Target, 2-amino-4-hydroxy-6-hydroxymethyldihydropteridine pyrophosphokinase from Thermodesulfobacteriota: MFQPQTLKKVFLSLGSNLGNKEKYLKRALFYLEKIPFKIKKVSSIYRSAPWGFSSSKEFLNLCVLGETSLSPLSLLFEIKKIEALLGRKIYIQRKEYKDRKIDIDIILYENLIFQTDILSIPHPLFHLRAFVMKPALEIAPSWIHPKFNLTLNELYEKFKHVLNLQEIHKYTTLK

Starting design, a 63-residue minibinder: MTELEKKFEEMAKIMDELIEKNDNRLTKKDFEKVLKEVFGEDGKEEFFKLFDEFEKSFEKKNQ

A model of the two together, with the target as the first chain:
């Protein structure tokens, strides 16, 4: 009996700062399950103020723990298709400058250290971003960062004075 | 695009071999070698040309 592939753990960060942000996040989760990617855990949604402007420019972020048979670059390619689809699909018949902001970032892929011009894993400096680290504590606290050789929980404690300066709050959604 | 997808698959196979041999690491130099192997001597330029065309194809469909 033979099974030819190995599933790889992946940690993703999803963000939206334009339009109906939670709807974009929910649609991104839906389309992630249409590629070779199995969602295992989804964090709470977190809200942060964007640099530069008013509350209409706030970010909503969540993280996903999942499994894939895709290589890092193949996963990136499928993610780029999802990002384009969500921006184009909603406003294909009219121009809307705030309809194209769904960002899906690969934060971690197993214990891989992967450096290219279009993709870096671990995602650079994610350990300093509260919108990644707080969701990470919810769904992947024991994941070991391959460069620090610390769990994400330990990494959070190490950098908490930087992380706690960032204004970020759990987002309450009405369904 | 089908051409970029095929190139990504070729790159993925070579990179998986390098990652396994290099203790789960792929450097920018490794990536540049992969680009040369898949795309030839101008590999980096050819790759980014295809990648830019891929991203721009979605902008054109939104007019």
């Amino acid at each position: 009996m033979f099974q030819p592939q190995t599933l790889k753990k992946v940690f993703l960060s999803l963000g939206s700062n334009l339009g109906n942000k939670e709807k974009y996040l929910k649609r991104a989760l839906f389309y992630l399950e249409k590629i070779p990617f199995k969602i295992k855990k989804v964090s709470s949604i977190y809200r942060s103020a964007p640099w530069g402007f008013s509350s209409s420019k706030e970010f909503l972020n969540l993280c996903v723990l999942g499994e894939t048979s895709l290589s890092p670059l193949s996963l990136l390619f499928e993610i780029k298709k999802i990002e384009a689809l969500l921006g184009r699909k909603i406003y294909i018949q009219r121009k809307e400058y705030k309809d194209r902001k769904i960002d899906i970032d690969i934060i971690l892929y197993e214990n891989l250290i992967f450096q290219t011009d279009i993709l870096s894993i671990p995602h650079p400096l994610f350990h300093l971003r509260a919108f990644v680290m707080k969701p990470a504590l919810e769904i992947a606290p024991s994941w070991i960062h391959p460069k620090f050789n610390l769990t994400l929980n330990e990494l959070y404690e190490k950098f908490k004075h930087v992380l706690n300066l960032q204004e970020i709050h759990k987002y309450t959604t009405l369904k | 695009m089908t051409e970029l997808e095929k190139k990504f698959e070729e790159m993925a196979k070579i990179m998986d071999e390098l990652i396994e041999k290099n203790d789960n690491r792929l450097t920018k130099k490794d990536f540049e070698k992969v680009l040369k192997e898949v795309f030839g001597e101008d590999g980096k330029e050819e790759f980014f040309k295809l990648f830019d065309e891929f991203e721009k194809s979605f902008e054109k469909k939104n007019q």

The site combines a target helix bearing Leu73, Phe77, Lys80, Lys81 and Ala84 with a loop and strand segment running from Asn111 to Ile118. The binder's first and third helices span both elements, while its loop at positions 24 to 26 and the start of its second helix pair with the target backbone at Ile113 and Gln115. Nothing here is measured; all structures and outcomes are computational predictions. Each mutant is made from, and compared with, the best design so far, termed the incumbent. All substitutions are in the binder.

The first mutant combines p.Met15Phe and p.Phe47Ile. Met15, in the first helix, rests on target Leu73 and Phe114, and Phe47, in the third, on target Ile118. Against the incumbent, predicted binding is weaker. Ile47 still meets Ile118, but Phe15 keeps only Leu73, and the backbone hydrogen bonds to target Gln115 disappear. The rigid ring may shift the binder on the strand, although neither substitution is tested alone.

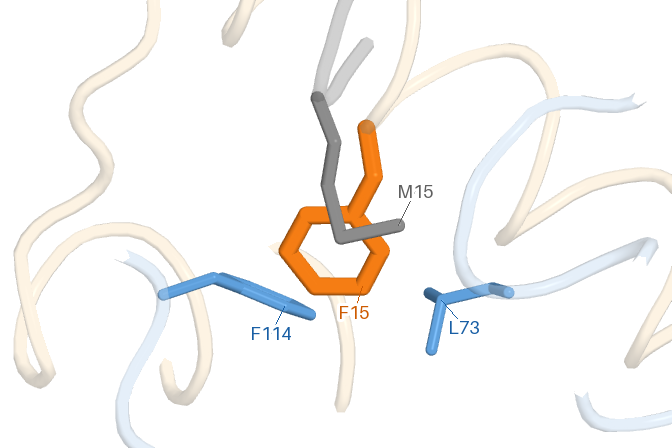
The p.Met15Phe substitution beside target Leu73 and Phe114, with the old side chain gray, the new one orange and target residues blue. Here and below, any dashes link polar atoms that lie close in one sampled model; the text goes by what most predictions agree on, which may be fewer bonds.

In p.Lys28Glu, the residue replaced is a second-helix lysine that lies against target Gln115 and Thr116 and makes a backbone hydrogen bond with Gln115. Binding after the substitution is predicted to be weaker. Glu28 loses these contacts and sits near target Asp117, suggesting that repulsion between carboxylates pushes it off the strand.

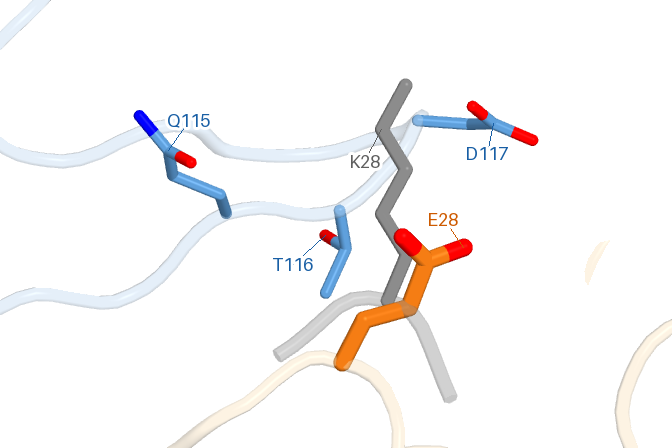
The p.Lys28Glu substitution with target Gln115, Thr116 and Asp117.

The loop substitution p.Asn24His replaces an asparagine that touches and hydrogen-bonds to target Asn111 while its backbone pairs with target Ile113. With histidine in place, the modelled binder plausibly binds the target worse. The backbone pairing survives but the Asn111 contacts do not, perhaps because the ring cannot reproduce the geometry of the small amide.

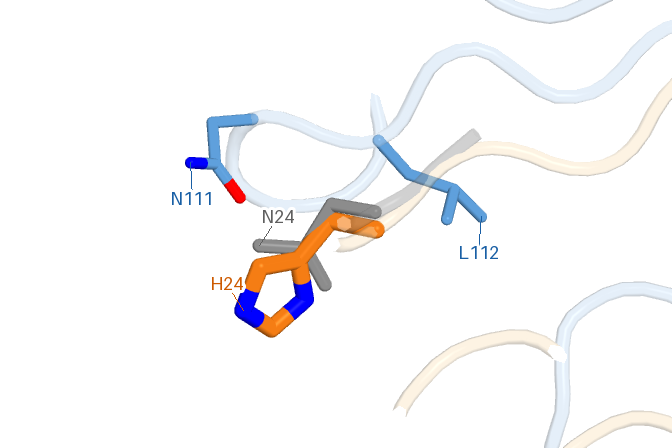
The p.Asn24His substitution with target Asn111 and Leu112.

The next mutant pairs p.Phe47His with p.Phe58Ala, replacing third-helix rings that contact target Ile118 and Ala84, respectively. Carrying both, the binder is expected to be far weaker than the incumbent. No reliable bound arrangement emerges. Making one ring polar and removing the other probably costs too much hydrophobic surface, but their effects cannot be separated.

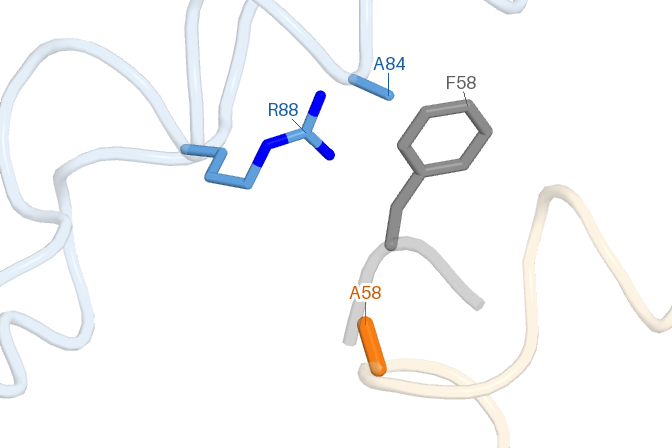
The p.Phe58Ala substitution, superposed on the incumbent's pose, with target Ala84 and Arg88.

Another mutant joins p.Asn24Gly to p.Lys28Glu, altering the residues that meet target Asn111 and Ile113, and Gln115 and Thr116, respectively. The computed reading is a large loss in affinity, and the binder's placement is uncertain. Since p.Lys28Glu alone is less damaging, glycine probably adds to the loss by removing the amide and loosening the loop.

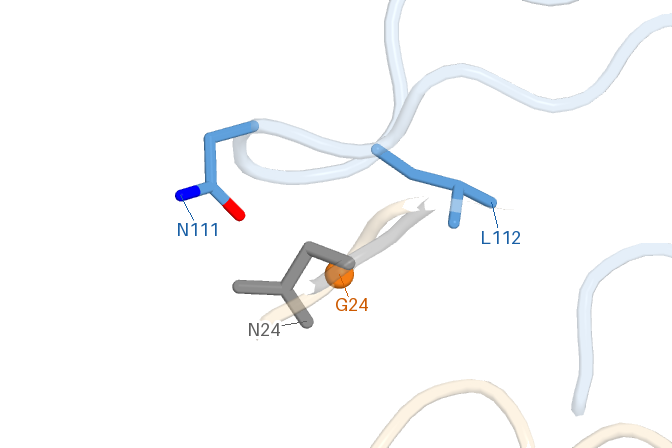
The p.Asn24Gly substitution with target Asn111 and Leu112.

In the third helix, p.Phe54Glu replaces a ring lying against target Phe77, Lys80 and Lys81. Its predicted effect on binding is an improvement, and this mutant becomes the incumbent. Glu54 touches only Phe77, which binder Phe58 now also reaches. A negative charge may suit the nearby target lysines, though no salt bridge from Glu54 is modelled.

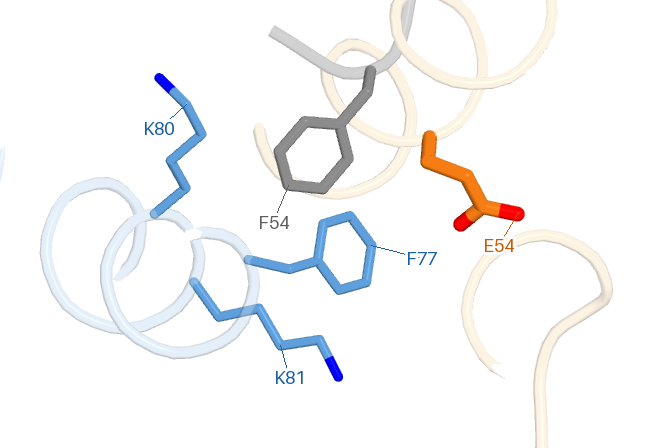
The p.Phe54Glu substitution with target Phe77, Lys80 and Lys81.

The substitution p.Phe58Val shortens a side chain that now contacts target Phe77 and Lys81. Relative to the incumbent, computed binding is weaker. Val58 touches Lys81 and Ala84 but not Phe77. The small branched residue probably covers the target helix less fully, and valine is also a modest helix former.

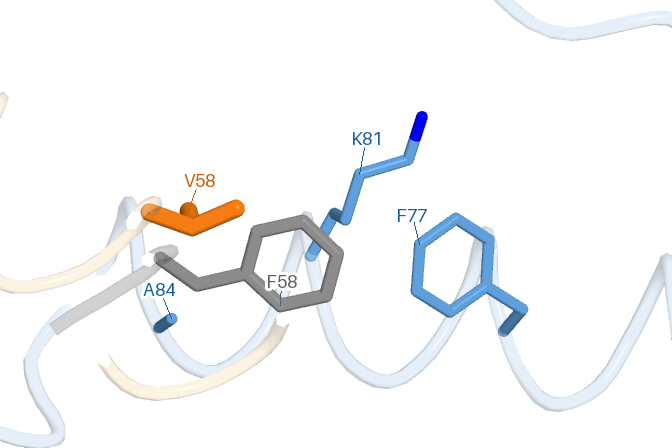
The p.Phe58Val substitution with target Phe77, Lys81 and Ala84.

The substitutions p.Arg25Tyr and p.Asn62Trp come together. Loop residue Arg25 leans on target Ile113, while Asn62, near the binder's C terminus, touches target Ala84 and Leu85 and hydrogen-bonds to the Ala84 backbone. Binding after these changes is predicted to be much weaker. The complex is too uncertain for contacts to explain why. Tryptophan may fit poorly where a small amide bonded, but tyrosine could also contribute.

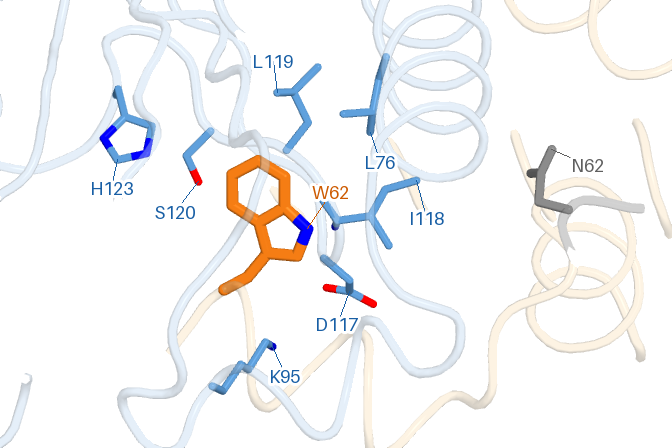
The p.Asn62Trp substitution, superposed on the incumbent's pose, with target residues including Leu76, Asp117, Ile118 and Ser120.

With p.Asn24Pro, the loop exchanges the residue that hydrogen-bonds to target Asn111 and, through its backbone, to Ile113. With proline in place, the binder is expected to bind far worse, and it cannot be placed with confidence. Proline lacks a backbone amide hydrogen and restricts the chain, so it may disturb the pairing as well as remove the side-chain amide.

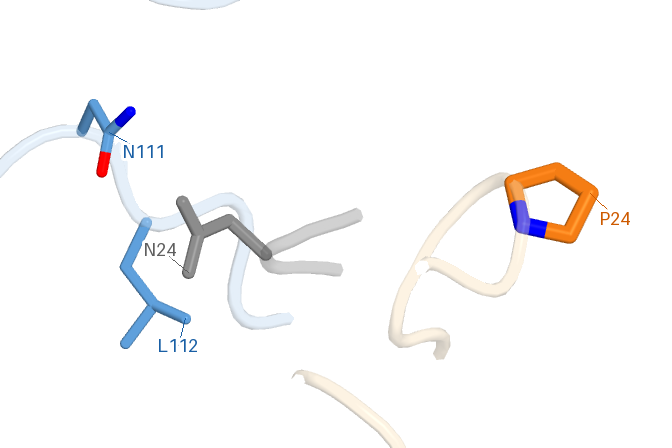
The p.Asn24Pro substitution, superposed on the incumbent's pose, with target Asn111 and Leu112.

The substitution p.Glu54Lys reverses the charge of a residue touching target Phe77. Carrying it, the design is predicted to be a much weaker binder than the incumbent. No dependable complex results. Repulsion from target Lys80 and Lys81 would fit the order at this position, with glutamate ahead of neutral phenylalanine and lysine far behind glutamate.

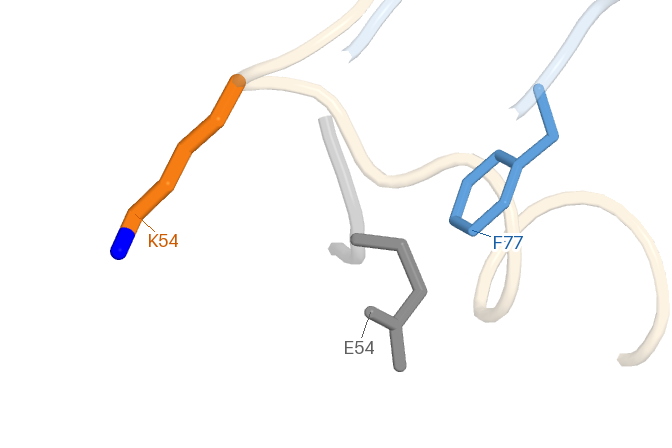
The p.Glu54Lys substitution, superposed on the incumbent's pose, with target Phe77.

In p.Phe51Gln, an amide replaces a third-helix ring that spans target Lys80 and Ile118. The prediction reads as a large loss in affinity, with no well-defined binding mode. Phe51 probably ties the two halves of the site together through nonpolar packing that glutamine cannot supply.

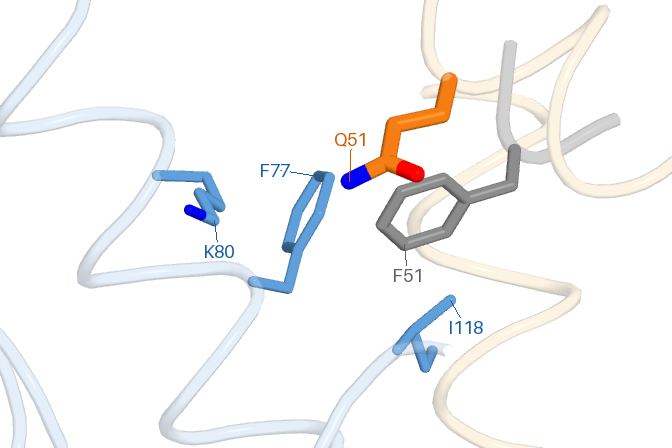
The p.Phe51Gln substitution with target Phe77, Lys80 and Ile118.

The substitution p.Phe58Tyr adds a hydroxyl to the ring contacting target Phe77 and Lys81. Judged against the incumbent, its computed effect on binding is a large reduction. Tyr58 retains only Lys81. Taken with valine, this suggests a preference for a large, wholly nonpolar side chain, although the contacts alone do not explain the size of the drop.

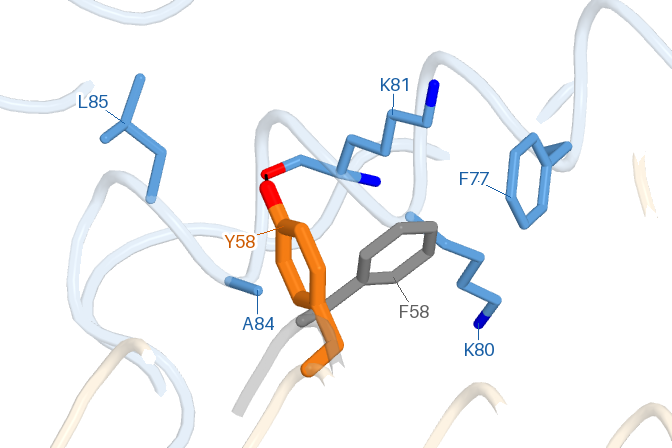
The p.Phe58Tyr substitution with target Phe77, Lys80, Lys81, Ala84 and Leu85.

In p.Asn24Trp, an indole replaces the amide of the loop residue bonded to target Asn111 and Ile113. Versus the incumbent, predicted binding is far weaker. The new contacts cannot be assigned reliably. Like histidine, glycine and proline, tryptophan presumably fails to reproduce asparagine's bond to Asn111, and its bulk may crowd the loop.

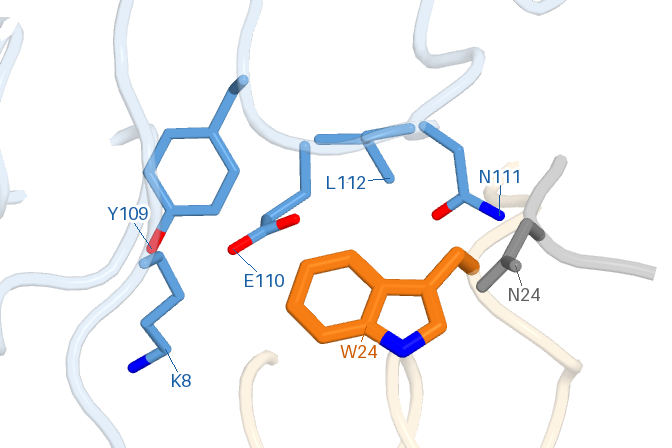
The p.Asn24Trp substitution with target residues including Tyr109, Glu110, Asn111 and Leu112.

The loop substitution p.Leu26His alters a residue that lies on target Phe114 and pairs with the backbone of Ile113 and Gln115. Binding afterwards is computed to be much weaker, and the binder's position is unresolved. A polar ring probably suits Phe114 poorly and may unsettle the flanking hydrogen bonds.

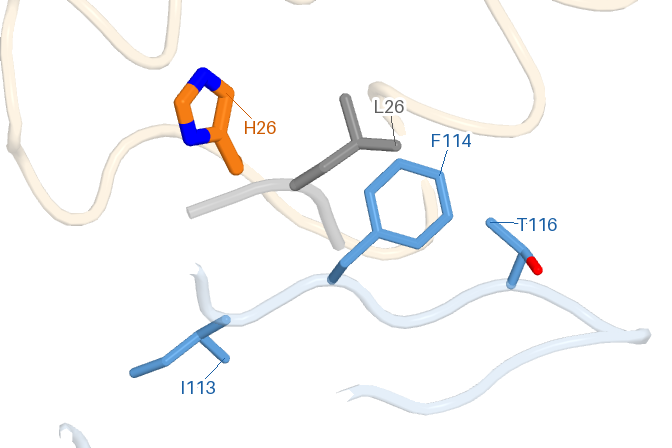
The p.Leu26His substitution, superposed on the incumbent's pose, with target Ile113, Phe114 and Thr116.

The adjacent substitutions p.Arg25Glu and p.Leu26Gln change the side chains resting on target Ile113 and Phe114, respectively. With both in place, the binder is predicted to bind far worse. No trustworthy arrangement is obtained. Polar groups facing these hydrophobic residues are a likely cause, consistent with p.Leu26His, but neither substitution is isolated.

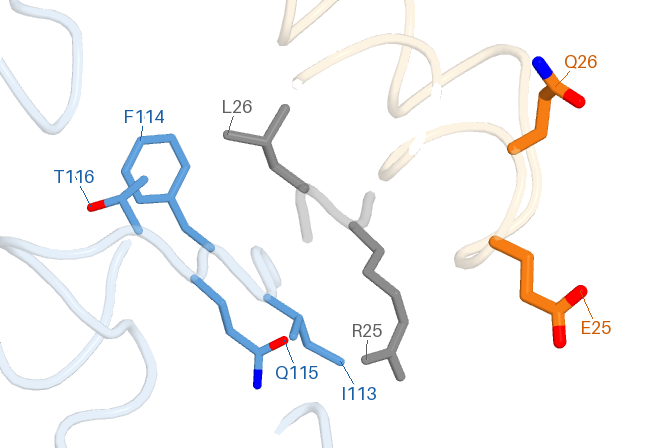
The p.Leu26Gln and p.Arg25Glu substitutions, superposed on the incumbent's pose, with target Ile113, Phe114, Gln115 and Thr116.

The next mutant combines p.Arg25Ile and p.Lys28Tyr, where arginine contacts target Ile113 and lysine contacts target Gln115 and Thr116. Carrying the pair, the binder is expected to be stronger than the incumbent, which it replaces. Ile25 and Tyr28 keep the same partners, including the backbone bond to Gln115, so the contacts do not explain the gain. More hydrophobic side chains may cover the strand better, though neither can be credited alone.

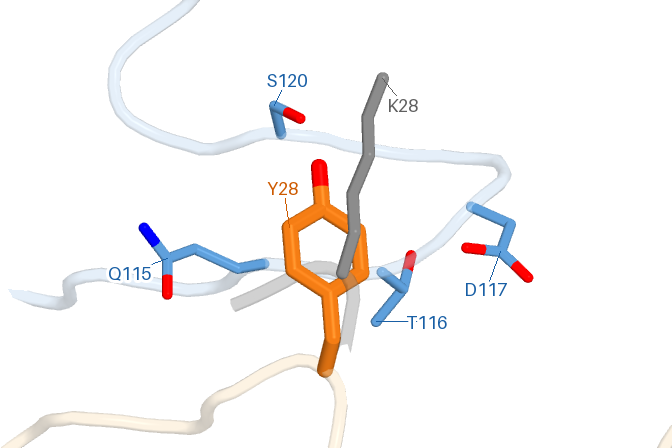
The p.Lys28Tyr substitution with target Gln115, Thr116, Asp117 and Ser120.

In the third helix, p.Glu55Leu replaces a glutamate that lies against target Lys80 and forms a salt bridge with it. The computed reading is a large gain in affinity, and the substitution is retained. Leu55 contacts both Lys80 and Lys81, and binder Phe8 gains target Ser74. Binder Glu5 and Phe58 leave Phe77, and Glu5 loses its salt bridge to Lys81. Covering the lysines' hydrocarbon stems may be worth more than exposed ion pairs, which compete with water.

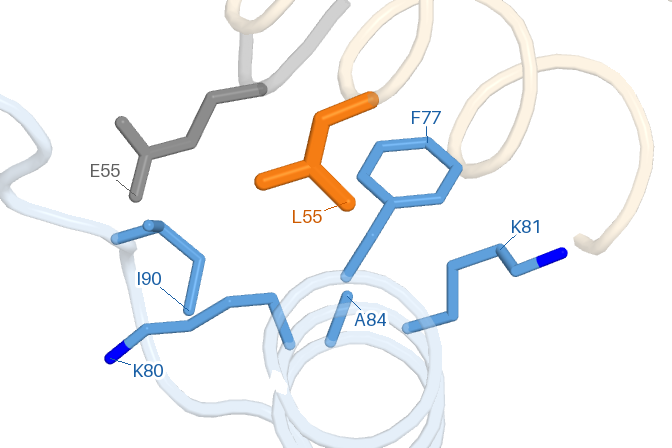
The p.Glu55Leu substitution with target residues including Phe77, Lys80, Lys81 and Ala84.

The best design overall carries p.Arg25Ile, p.Lys28Tyr, p.Phe54Glu and p.Glu55Leu, and is predicted to bind far better than the starting design, with a confidently modelled interface.

Its sequence: MTELEKKFEEMAKIMDELIEKNDNILTYKDFEKVLKEVFGEDGKEEFFKLFDEELKSFEKKNQ

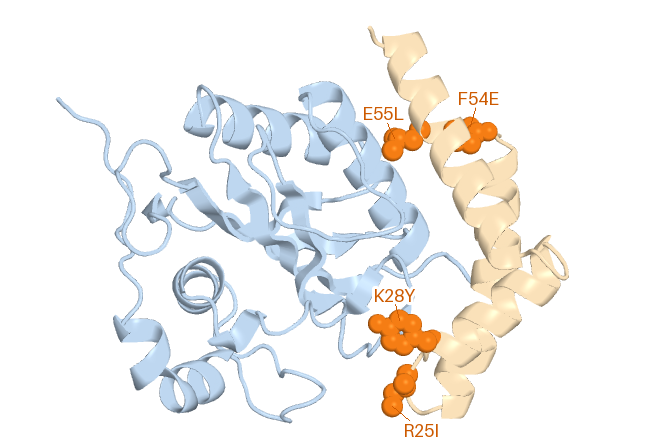
The whole final complex, with the target pale blue, the binder pale orange and the side chains that differ from the start as orange spheres.

Along target Asn111 to Thr116, the predictions favor a binder that pairs with the backbone of Ile113 and Gln115. They favor asparagine at binder position 24, bonded to Asn111, and leucine at 26, covering Phe114. Isoleucine at 25 and tyrosine at 28 are favored as a pair. Against the target helix, they favor phenylalanine at binder positions 51 and 58, glutamate at 54 near Lys80 and Lys81, and leucine at 55 on those lysines. Binder Phe8, Met15, Phe31, Phe47 and Phe48 add nonpolar packing, and Lys44 forms a salt bridge with target Asp117, but none of these is varied alone.

The predictions disfavor replacing binder Asn24, placing polar side chains at 26 or 51, and shrinking or hydroxylating the ring at 58. They also argue against matching the target's local charge, whether by glutamate at 28 beside Asp117 or by lysine at 54 near Lys80 and Lys81.